The target was a CMP/dCMP-type deaminase domain-containing protein from Archaea: MMAARRPSMDEYFLELARVVGLRSTCLRRKFGAVIVKDGVVLSSGYNGAARKVKDCLEVGLCLKDAVGAPHGEGYDVCPAVHAEANAIVNAARSGVSILGGTMYLYGQDAQGRVVEGKPCTFCRRLLINSGIEKIVFKREDGSLGYYDVKEWVRDESLDHQRKIQQYTGKG

The starting binder was a nanobody: QVQLVESGGGLVQAGGSLRLSCAASGFTQDIDVMAWYRQAPGKEREWVAAISMIDGSTKYADSVKGRFTISRDNAKNTVYLQMNSLKPEDTAVYYCYVLAGVGYWGQGTQVTVSA

Folding the sequences together gives this model.
Amino acid sequence: MMAARRPSMDEYFLELARVVGLRSTCLRRKFGAVIVKDGVVLSSGYNGAARKVKDCLEVGLCLKDAVGAPHGEGYDVCPAVHAEANAIVNAARSGVSILGGTMYLYGQDAQGRVVEGKPCTFCRRLLINSGIEKIVFKREDGSLGYYDVKEWVRDESLDHQRKIQQYTGKG
Amino acid sequence: QVQLVESGGGLVQAGGSLRLSCAASGFTQDIDVMAWYRQAPGKEREWVAAISMIDGSTKYADSVKGRFTISRDNAKNTVYLQMNSLKPEDTAVYYCYVLAGVGYWGQGTQVTVSA
């Protein structure tokens, strides 16, 4: 191989996710996502308030901070839509198929340091139904991580059965 | 209504230079990224360079680093690719690409580098 390939395309698509996330108006954390198939970005999204809803930057206050909600909690208090969901919705709005795609997800804190963003339970279910097969993300140490969405199907089934047993008092 | 207008392609001798431009218009969403891809005959389309329309950060494929420079004019949603020290291997159709919620492609402009 005379010209060895140097950069990973995964690192390129993660960089695109990073810059998309810079659009986020969240005062806590910025997330960006891009959906890729056959070497091409099909759609993108960042976390933020639903379209035309006043965001935290315009208000100047994060309500989750004001009520003391830990990271990953208080979703019903905050008007933000997750980057994963927005990427899926943007594809749907434009009539772009994302079936069989890979999502690249990049999170960063207010100082620009990598935050390892695992899709929340709701976003996992959207990703299963969207037909996305793989998630690629950046770990805090700079290495790449991967999720296989097929494994989430099994995990969701087991969690559902466990909750039924717990809720009904049956073991 | 969404339009990507590429220009600046042509024939040039090896070692020469060309400057491509791409003007984007008709977008209802903010443009996040503009990029150039290229496709040589019989080859897959490959990424060349990208620029963030948000913070101006740039990234290049290894094959063009040090020879190509991507730049922008945010007021006009226009991106430029300055191609120096051109090689016959750079011969391809060059495509403008825009990421604004989804991806958009230009029609392409031919760049031919003769030995």

The site combined a helical face of the target, including Tyr12, Leu16, Val19 and Arg23, with a strand running from Val40 to Ser44. The binder's CDR1 and CDR2 loops met the helix, CDR3 lay along the strand, and framework residues touched both. Numbering is sequential along each chain and follows no antibody scheme. All structures, and the effect of every edit, came from a model's predictions and were not measured.

## Candidate 1: position 35

Phenylalanine in place of Ala35, in CDR1, was predicted to be beneficial. Alanine had only grazed target Tyr12, whereas the ring packed against target Leu16, probably filling spare room beside the helix. The binder also gained contacts with target Gly39, Val40 and Ser43. This candidate became the running best.

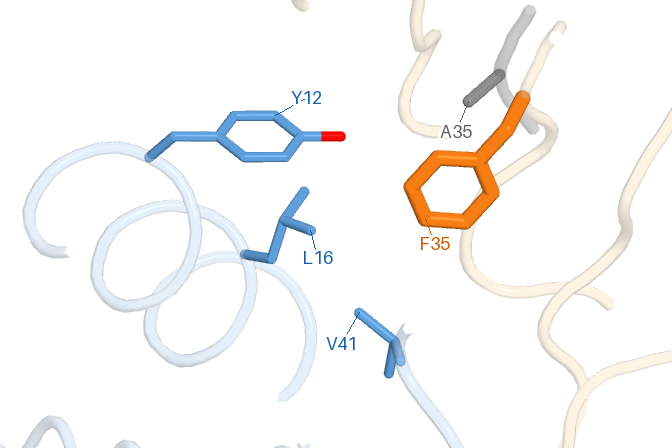
Phenylalanine (orange) in place of Ala35 (gray), with target Tyr12, Leu16 and Val41 in blue. Only one of the repeated predictions is pictured each time, with dashes for its possible hydrogen bonds; the discussion ignores those that don't recur across predictions.

## Candidate 2: position 102

Tyrosine in place of Val102, in CDR3, was predicted to weaken binding. Both side chains rested on target Ser43 and Ser94, but tyrosine traded target Val96 for Asn90, and binder Ser52 lost its packing on target Val19. The bulky ring may have shifted the binder's seating. Val102 stayed.

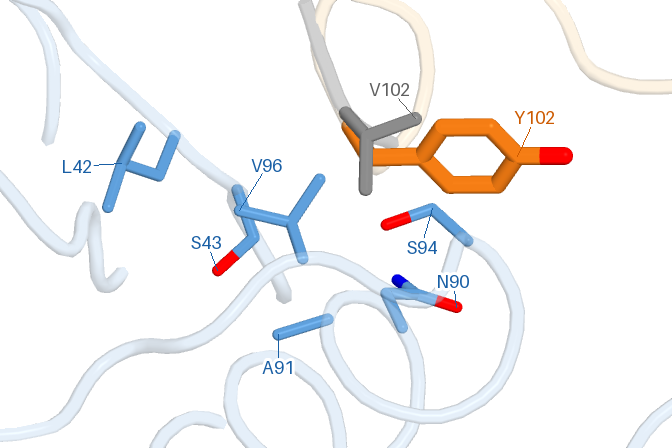
Tyrosine in place of Val102, near target Ser43, Asn90, Ser94 and Val96.

## Candidate 3: positions 35 and 101

Alanine in place of Phe35, with valine in place of Gly101 in CDR3, was predicted to boost binding greatly. Valine kept glycine's backbone pairing with target Ser44, added a backbone hydrogen bond to that residue and packed against target Asn90.

Because position 35 had reverted, Val101 was the only difference from the start and accounted for the gain over it. Its branched side chain favors an extended backbone, which plausibly suited pairing with a strand. This became the running best.

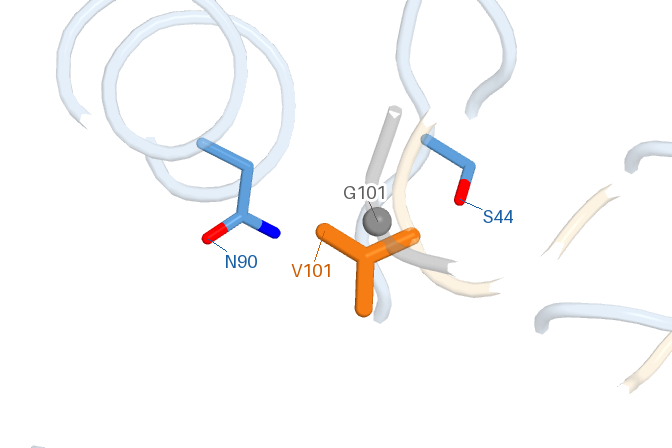
Valine in place of Gly101, beside target Ser44 and Asn90.

## Candidate 4: positions 54 and 99

With glutamate in place of Ile54 in CDR2 and methionine in place of Leu99 in CDR3, the nanobody was far less likely to bind, by the model. Ile54 had covered target Val19, Leu22 and Arg23, while Leu99 had rested on target Val41 and Ser44. The variant could not be placed reliably. A charge on a largely hydrophobic patch may have been costly, but neither edit was isolated, and both were dropped.

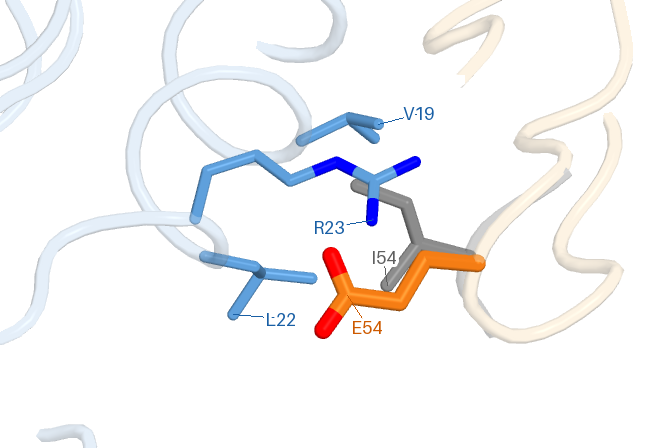
Glutamate in place of Ile54, overlaid on the earlier pose beside target Val19, Leu22 and Arg23.

## Candidate 5: positions 32 and 35

Two CDR1 edits, asparagine in place of Asp32 and glycine in place of Ala35, were predicted to be deleterious. The salt bridge from position 32 to target Arg23 became a hydrogen bond, and glycine made no lasting contact. Binder Tyr97 also let go of the target strand. Lost charge pairing or a looser backbone could have been responsible. Neither edit was kept.

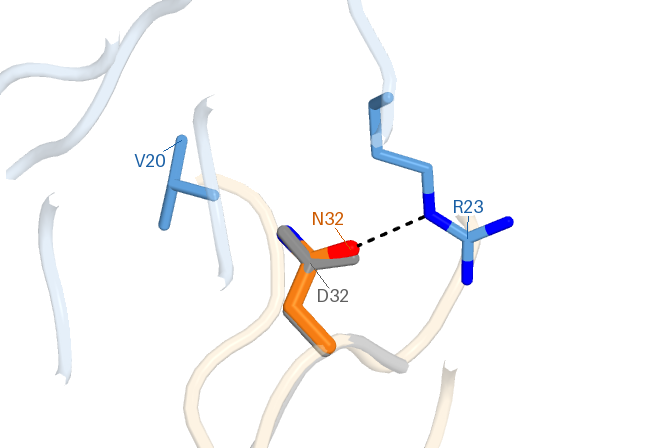
Asparagine in place of Asp32, with target Val20 and Arg23.

## Candidate 6: position 99

Valine in place of Leu99 was predicted to diminish binding sharply. It still packed on target Val41 but no longer on Ser44. Both side chains are hydrophobic, so leucine's extra reach seemed to be what mattered, and Leu99 remained.

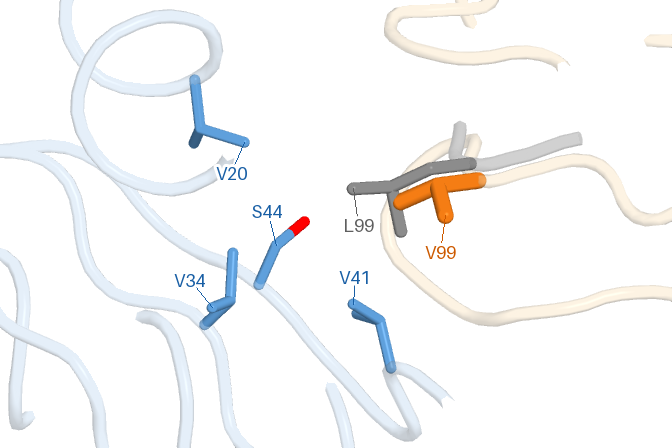
Valine in place of Leu99, among target Val20, Val34, Val41 and Ser44.

## Candidate 7: position 33

Leucine in place of Val33, in CDR1, was predicted to be strongly deleterious. Valine had nestled against target Leu16 and Val19, and with leucine the model found no trustworthy arrangement. The space against the helix was probably too tight for a longer side chain. Val33 was retained.

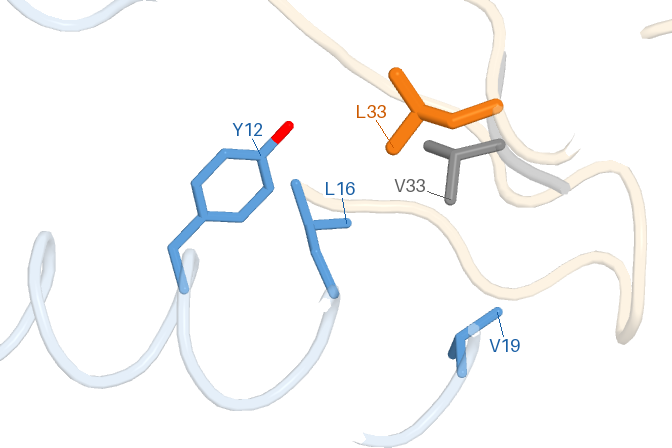
Leucine in place of Val33, with target Tyr12, Leu16 and Val19.

## Candidate 8: positions 30 and 101

Proline in place of Asp30 in CDR1, together with glycine in place of Val101, was predicted to weaken binding greatly. Proline still leaned on target Arg23 but could not form the salt bridge. Glycine gave up the packing on target Asn90 and the added hydrogen bond to target Ser44. Undoing the earlier gain probably contributed, though proline's share was unknown. The running best stood.

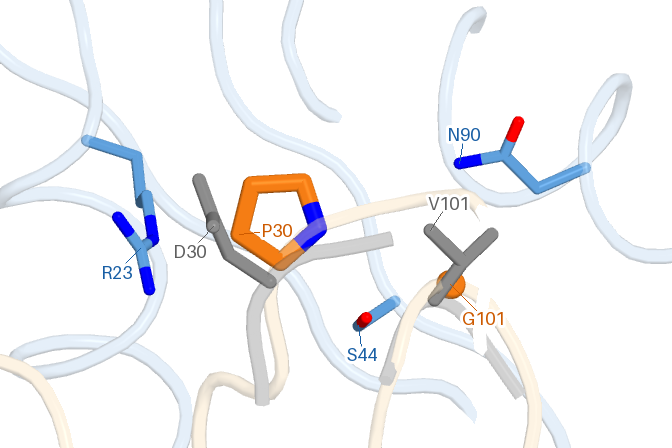
Glycine in place of Val101 and proline in place of Asp30, with target Arg23, Ser44 and Asn90.

## Candidate 9: positions 99 and 103

Valine in place of Leu99 and lysine in place of Gly103, both in CDR3, made binding much less likely, by the model. Gly103 had only brushed target Val41 and Leu42, and the variant's placement was too uncertain to read new contacts. Val99 had already been very costly alone, so little could be inferred about lysine. Both edits were discarded.

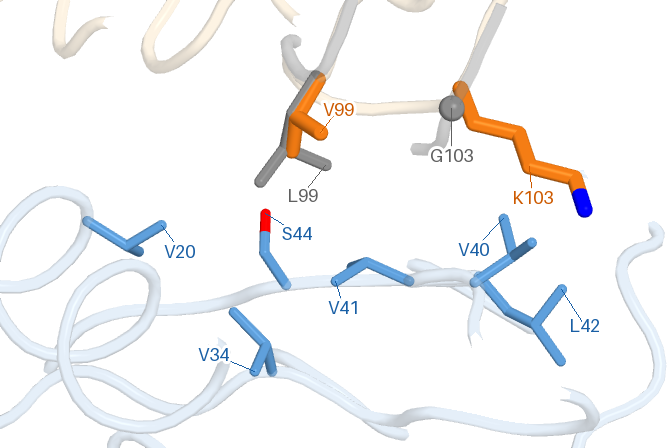
Valine in place of Leu99 and lysine in place of Gly103, overlaid on the earlier pose near target Val40, Val41, Leu42 and Ser44.

## Candidate 10: positions 57 and 101

Glutamate in place of Ser57 in CDR2, combined with leucine in place of Val101, was predicted to diminish binding. Serine had hydrogen-bonded to target Glu15 and Arg18, while glutamate hardly met either, perhaps repelled by Glu15. Leucine preserved the backbone bonds to target Ser44 but lost the packing on Asn90. Either loss could have mattered, and neither edit went forward.

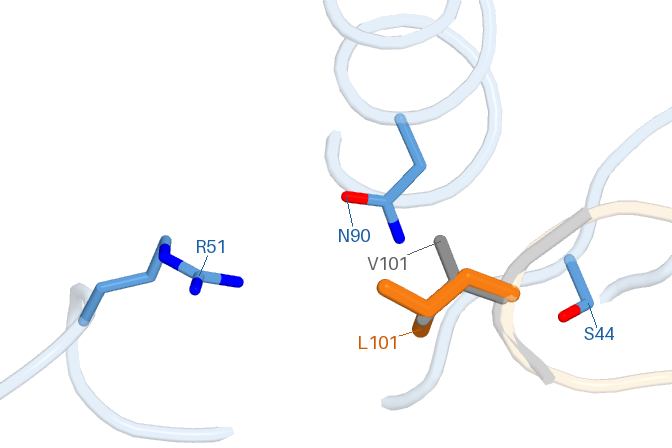
Leucine in place of Val101, near target Ser44, Arg51 and Asn90.

## Candidate 11: positions 101 and 103

Pairing serine in place of Val101 with valine in place of Gly103 was predicted to be highly deleterious. Serine still met target Asn90 but lost the added hydrogen bond to Ser44. Val103 gained backbone pairing and packing with target Leu42, while contacts with target Val19 and Glu15 were lost elsewhere. CDR3 may have settled on the strand at the helix's expense. The pair was dropped.

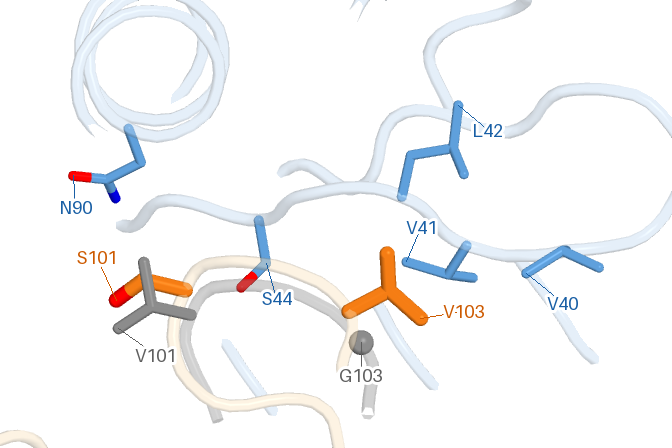
Serine in place of Val101 and valine in place of Gly103, with target Leu42, Ser44 and Asn90.

## Candidate 12: position 32

Phenylalanine in place of Asp32 was predicted to weaken binding. The ring packed on target Val20, Arg23 and Tyr46, but the salt bridge vanished. Target Arg23 also lost its packing with binder Asp30 and its hydrogen bond to the backbone of binder Ile31. New packing apparently could not replace this network, so Asp32 stayed.

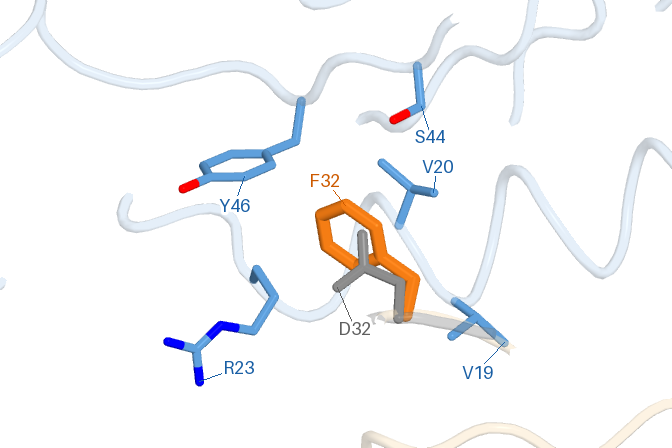
Phenylalanine in place of Asp32, among target Val20, Arg23 and Tyr46.

## Candidate 13: positions 32 and 59

With serine in place of Asp32 and arginine in place of Lys59 in CDR2, binding was predicted to weaken severely. No dependable model of the complex emerged. Serine could not supply the salt bridge to target Arg23, and arginine's broad tip may have fitted poorly where lysine had lain on target Tyr12 and Glu15. The effects could not be separated, and both edits were set aside.

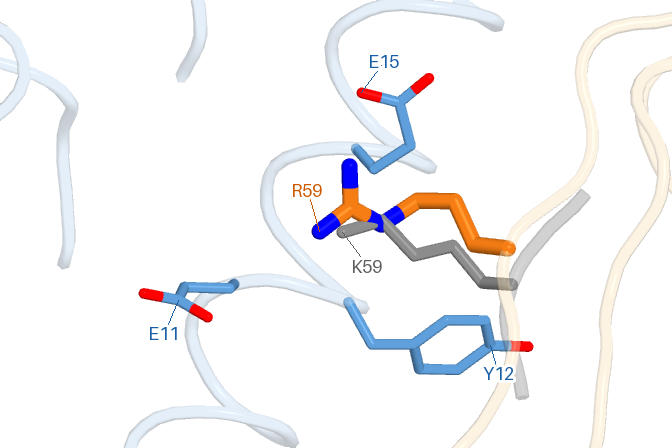
Arginine in place of Lys59, with target Glu11, Tyr12 and Glu15.

## Candidate 14: position 101

Leucine in place of Val101, this time alone, was predicted to be deleterious. Again the backbone bonds to target Ser44 survived while the packing on Asn90 disappeared. Leucine thus carried a cost without the edit at position 57, suggesting that valine's compact shape counted beyond its hydrophobicity. Val101 remained.

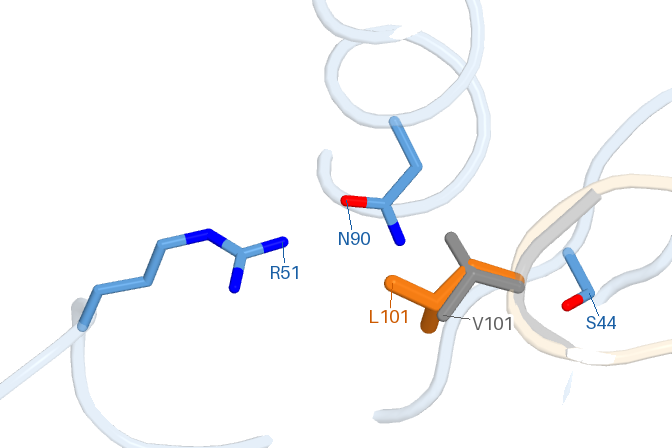
Leucine in place of Val101, beside target Ser44, Arg51 and Asn90.

## Candidate 15: positions 59 and 103

Leucine in place of Lys59, along with serine in place of Gly103, was predicted to strengthen binding. Leucine packed on target Tyr12 and Glu15 as lysine had, suggesting that a positive charge was unnecessary. Serine added a hydrogen bond to the backbone of target Val41.

In the binder's framework, Tyr37 packed on target Tyr12 and replaced Trp47 as its hydrogen-bond partner, while binder Leu99 reached target Leu16. Neither edit could be credited alone, and both entered the running best.

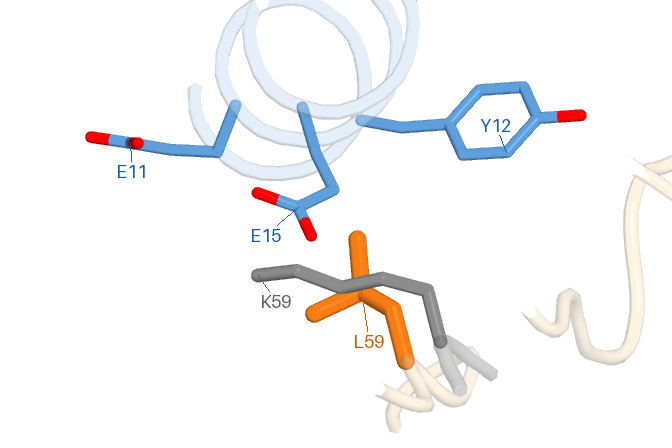
Leucine in place of Lys59, beside target Glu11, Tyr12 and Glu15.

## Candidate 16: position 103

Alanine in place of Ser103 was predicted to be neutral. The hydrogen bond to target Val41 gave way to backbone pairing with target Leu42, and binder Trp47 took back the bond to target Tyr12. These exchanges seemed to balance, implying that the hydroxyl was dispensable. The running best kept Ser103.

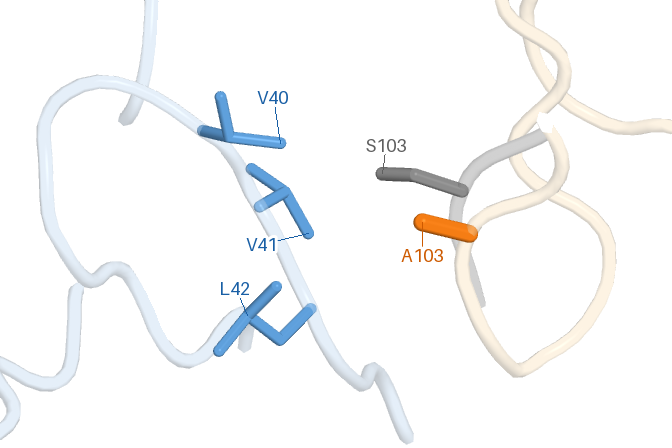
Alanine in place of Ser103, along target Val40, Val41 and Leu42.

## Candidate 17: positions 30 and 59

Tryptophan in place of Asp30 and methionine in place of Leu59 left the nanobody about as likely to bind, by the model. Tryptophan packed on target Arg23 without a salt bridge, and methionine matched leucine's contacts with target Tyr12 and Glu15. Unless the edits offset each other, the charge at position 30 appeared less important than that at 32. Neither was adopted.

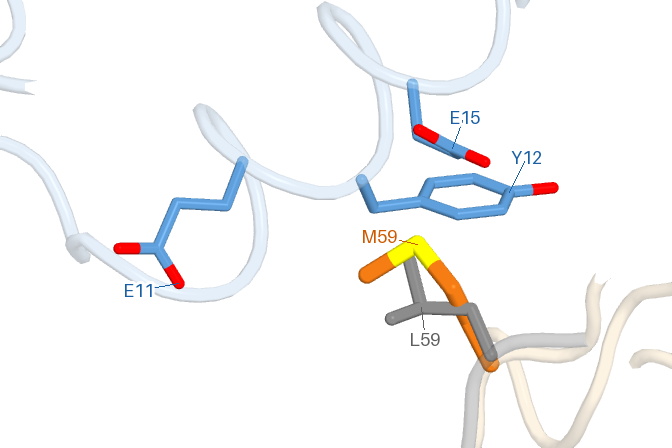
Methionine in place of Leu59, near target Glu11, Tyr12 and Glu15.

## Candidate 18: position 54

Leucine in place of Ile54 was predicted to leave binding essentially unchanged. It held on to target Leu22 and Arg23 but lost Val19, so this patch seemed to tolerate a different hydrophobic shape of the same size. Ile54 stayed.

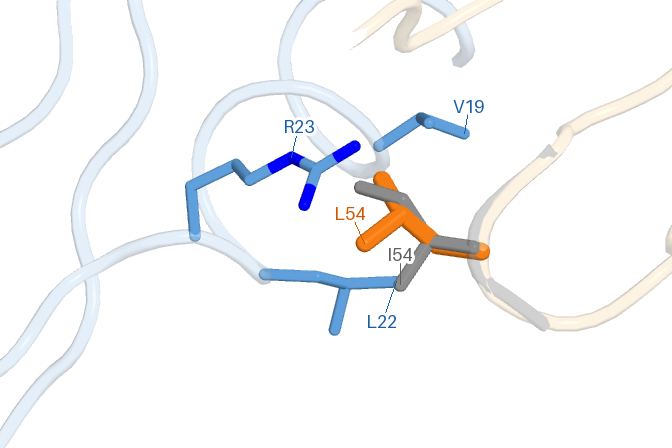
Leucine in place of Ile54, with target Val19, Leu22 and Arg23.

## The final design and the target's preferences

The best design overall was candidate 15, with leucine in place of Lys59, valine in place of Gly101 and serine in place of Gly103. Its interface was modelled with confidence, and it was predicted to be far more likely to bind than the start.

Its sequence was: QVQLVESGGGLVQAGGSLRLSCAASGFTQDIDVMAWYRQAPGKEREWVAAISMIDGSTLYADSVKGRFTISRDNAKNTVYLQMNSLKPEDTAVYYCYVLAVVSYWGQGTQVTVSA

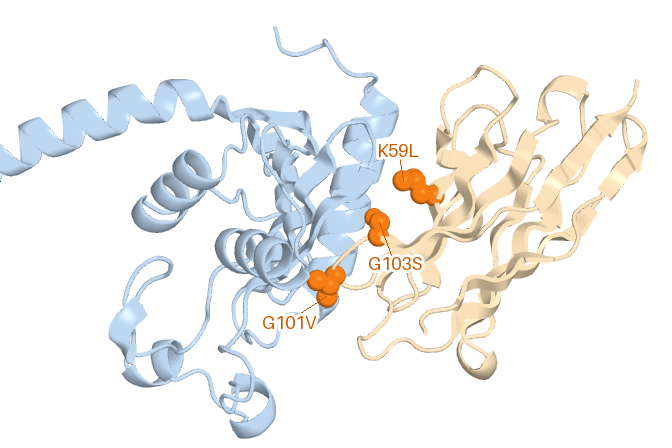
The final complex, with the target pale blue, the binder pale orange and side chains that differ from the start as orange spheres.

The predictions favored a binder that held the helix and strand together. Along the strand, they favored valine at binder position 101, with its backbone paired to target Ser44, and leucine's reach at 99. Serine and alanine served about equally at 103.

Against the helix, they favored aspartate at binder position 32 facing target Arg23, compact valine at 33, isoleucine or leucine at 54, and leucine or methionine at 59. Binder Asp55 and Ser57 supplied polar contacts to target Arg18, and Ser57 also to Glu15, though neither was tested alone.

The predictions argued against removing the charge at 32, lengthening 33 or 101, shortening 99, or placing tyrosine at 102. Glutamate at 54 or 57 was also suspect, but appeared only in paired edits. Even exchanges between valine and leucine could be very costly, suggesting that side-chain fit mattered here as much as hydrophobicity.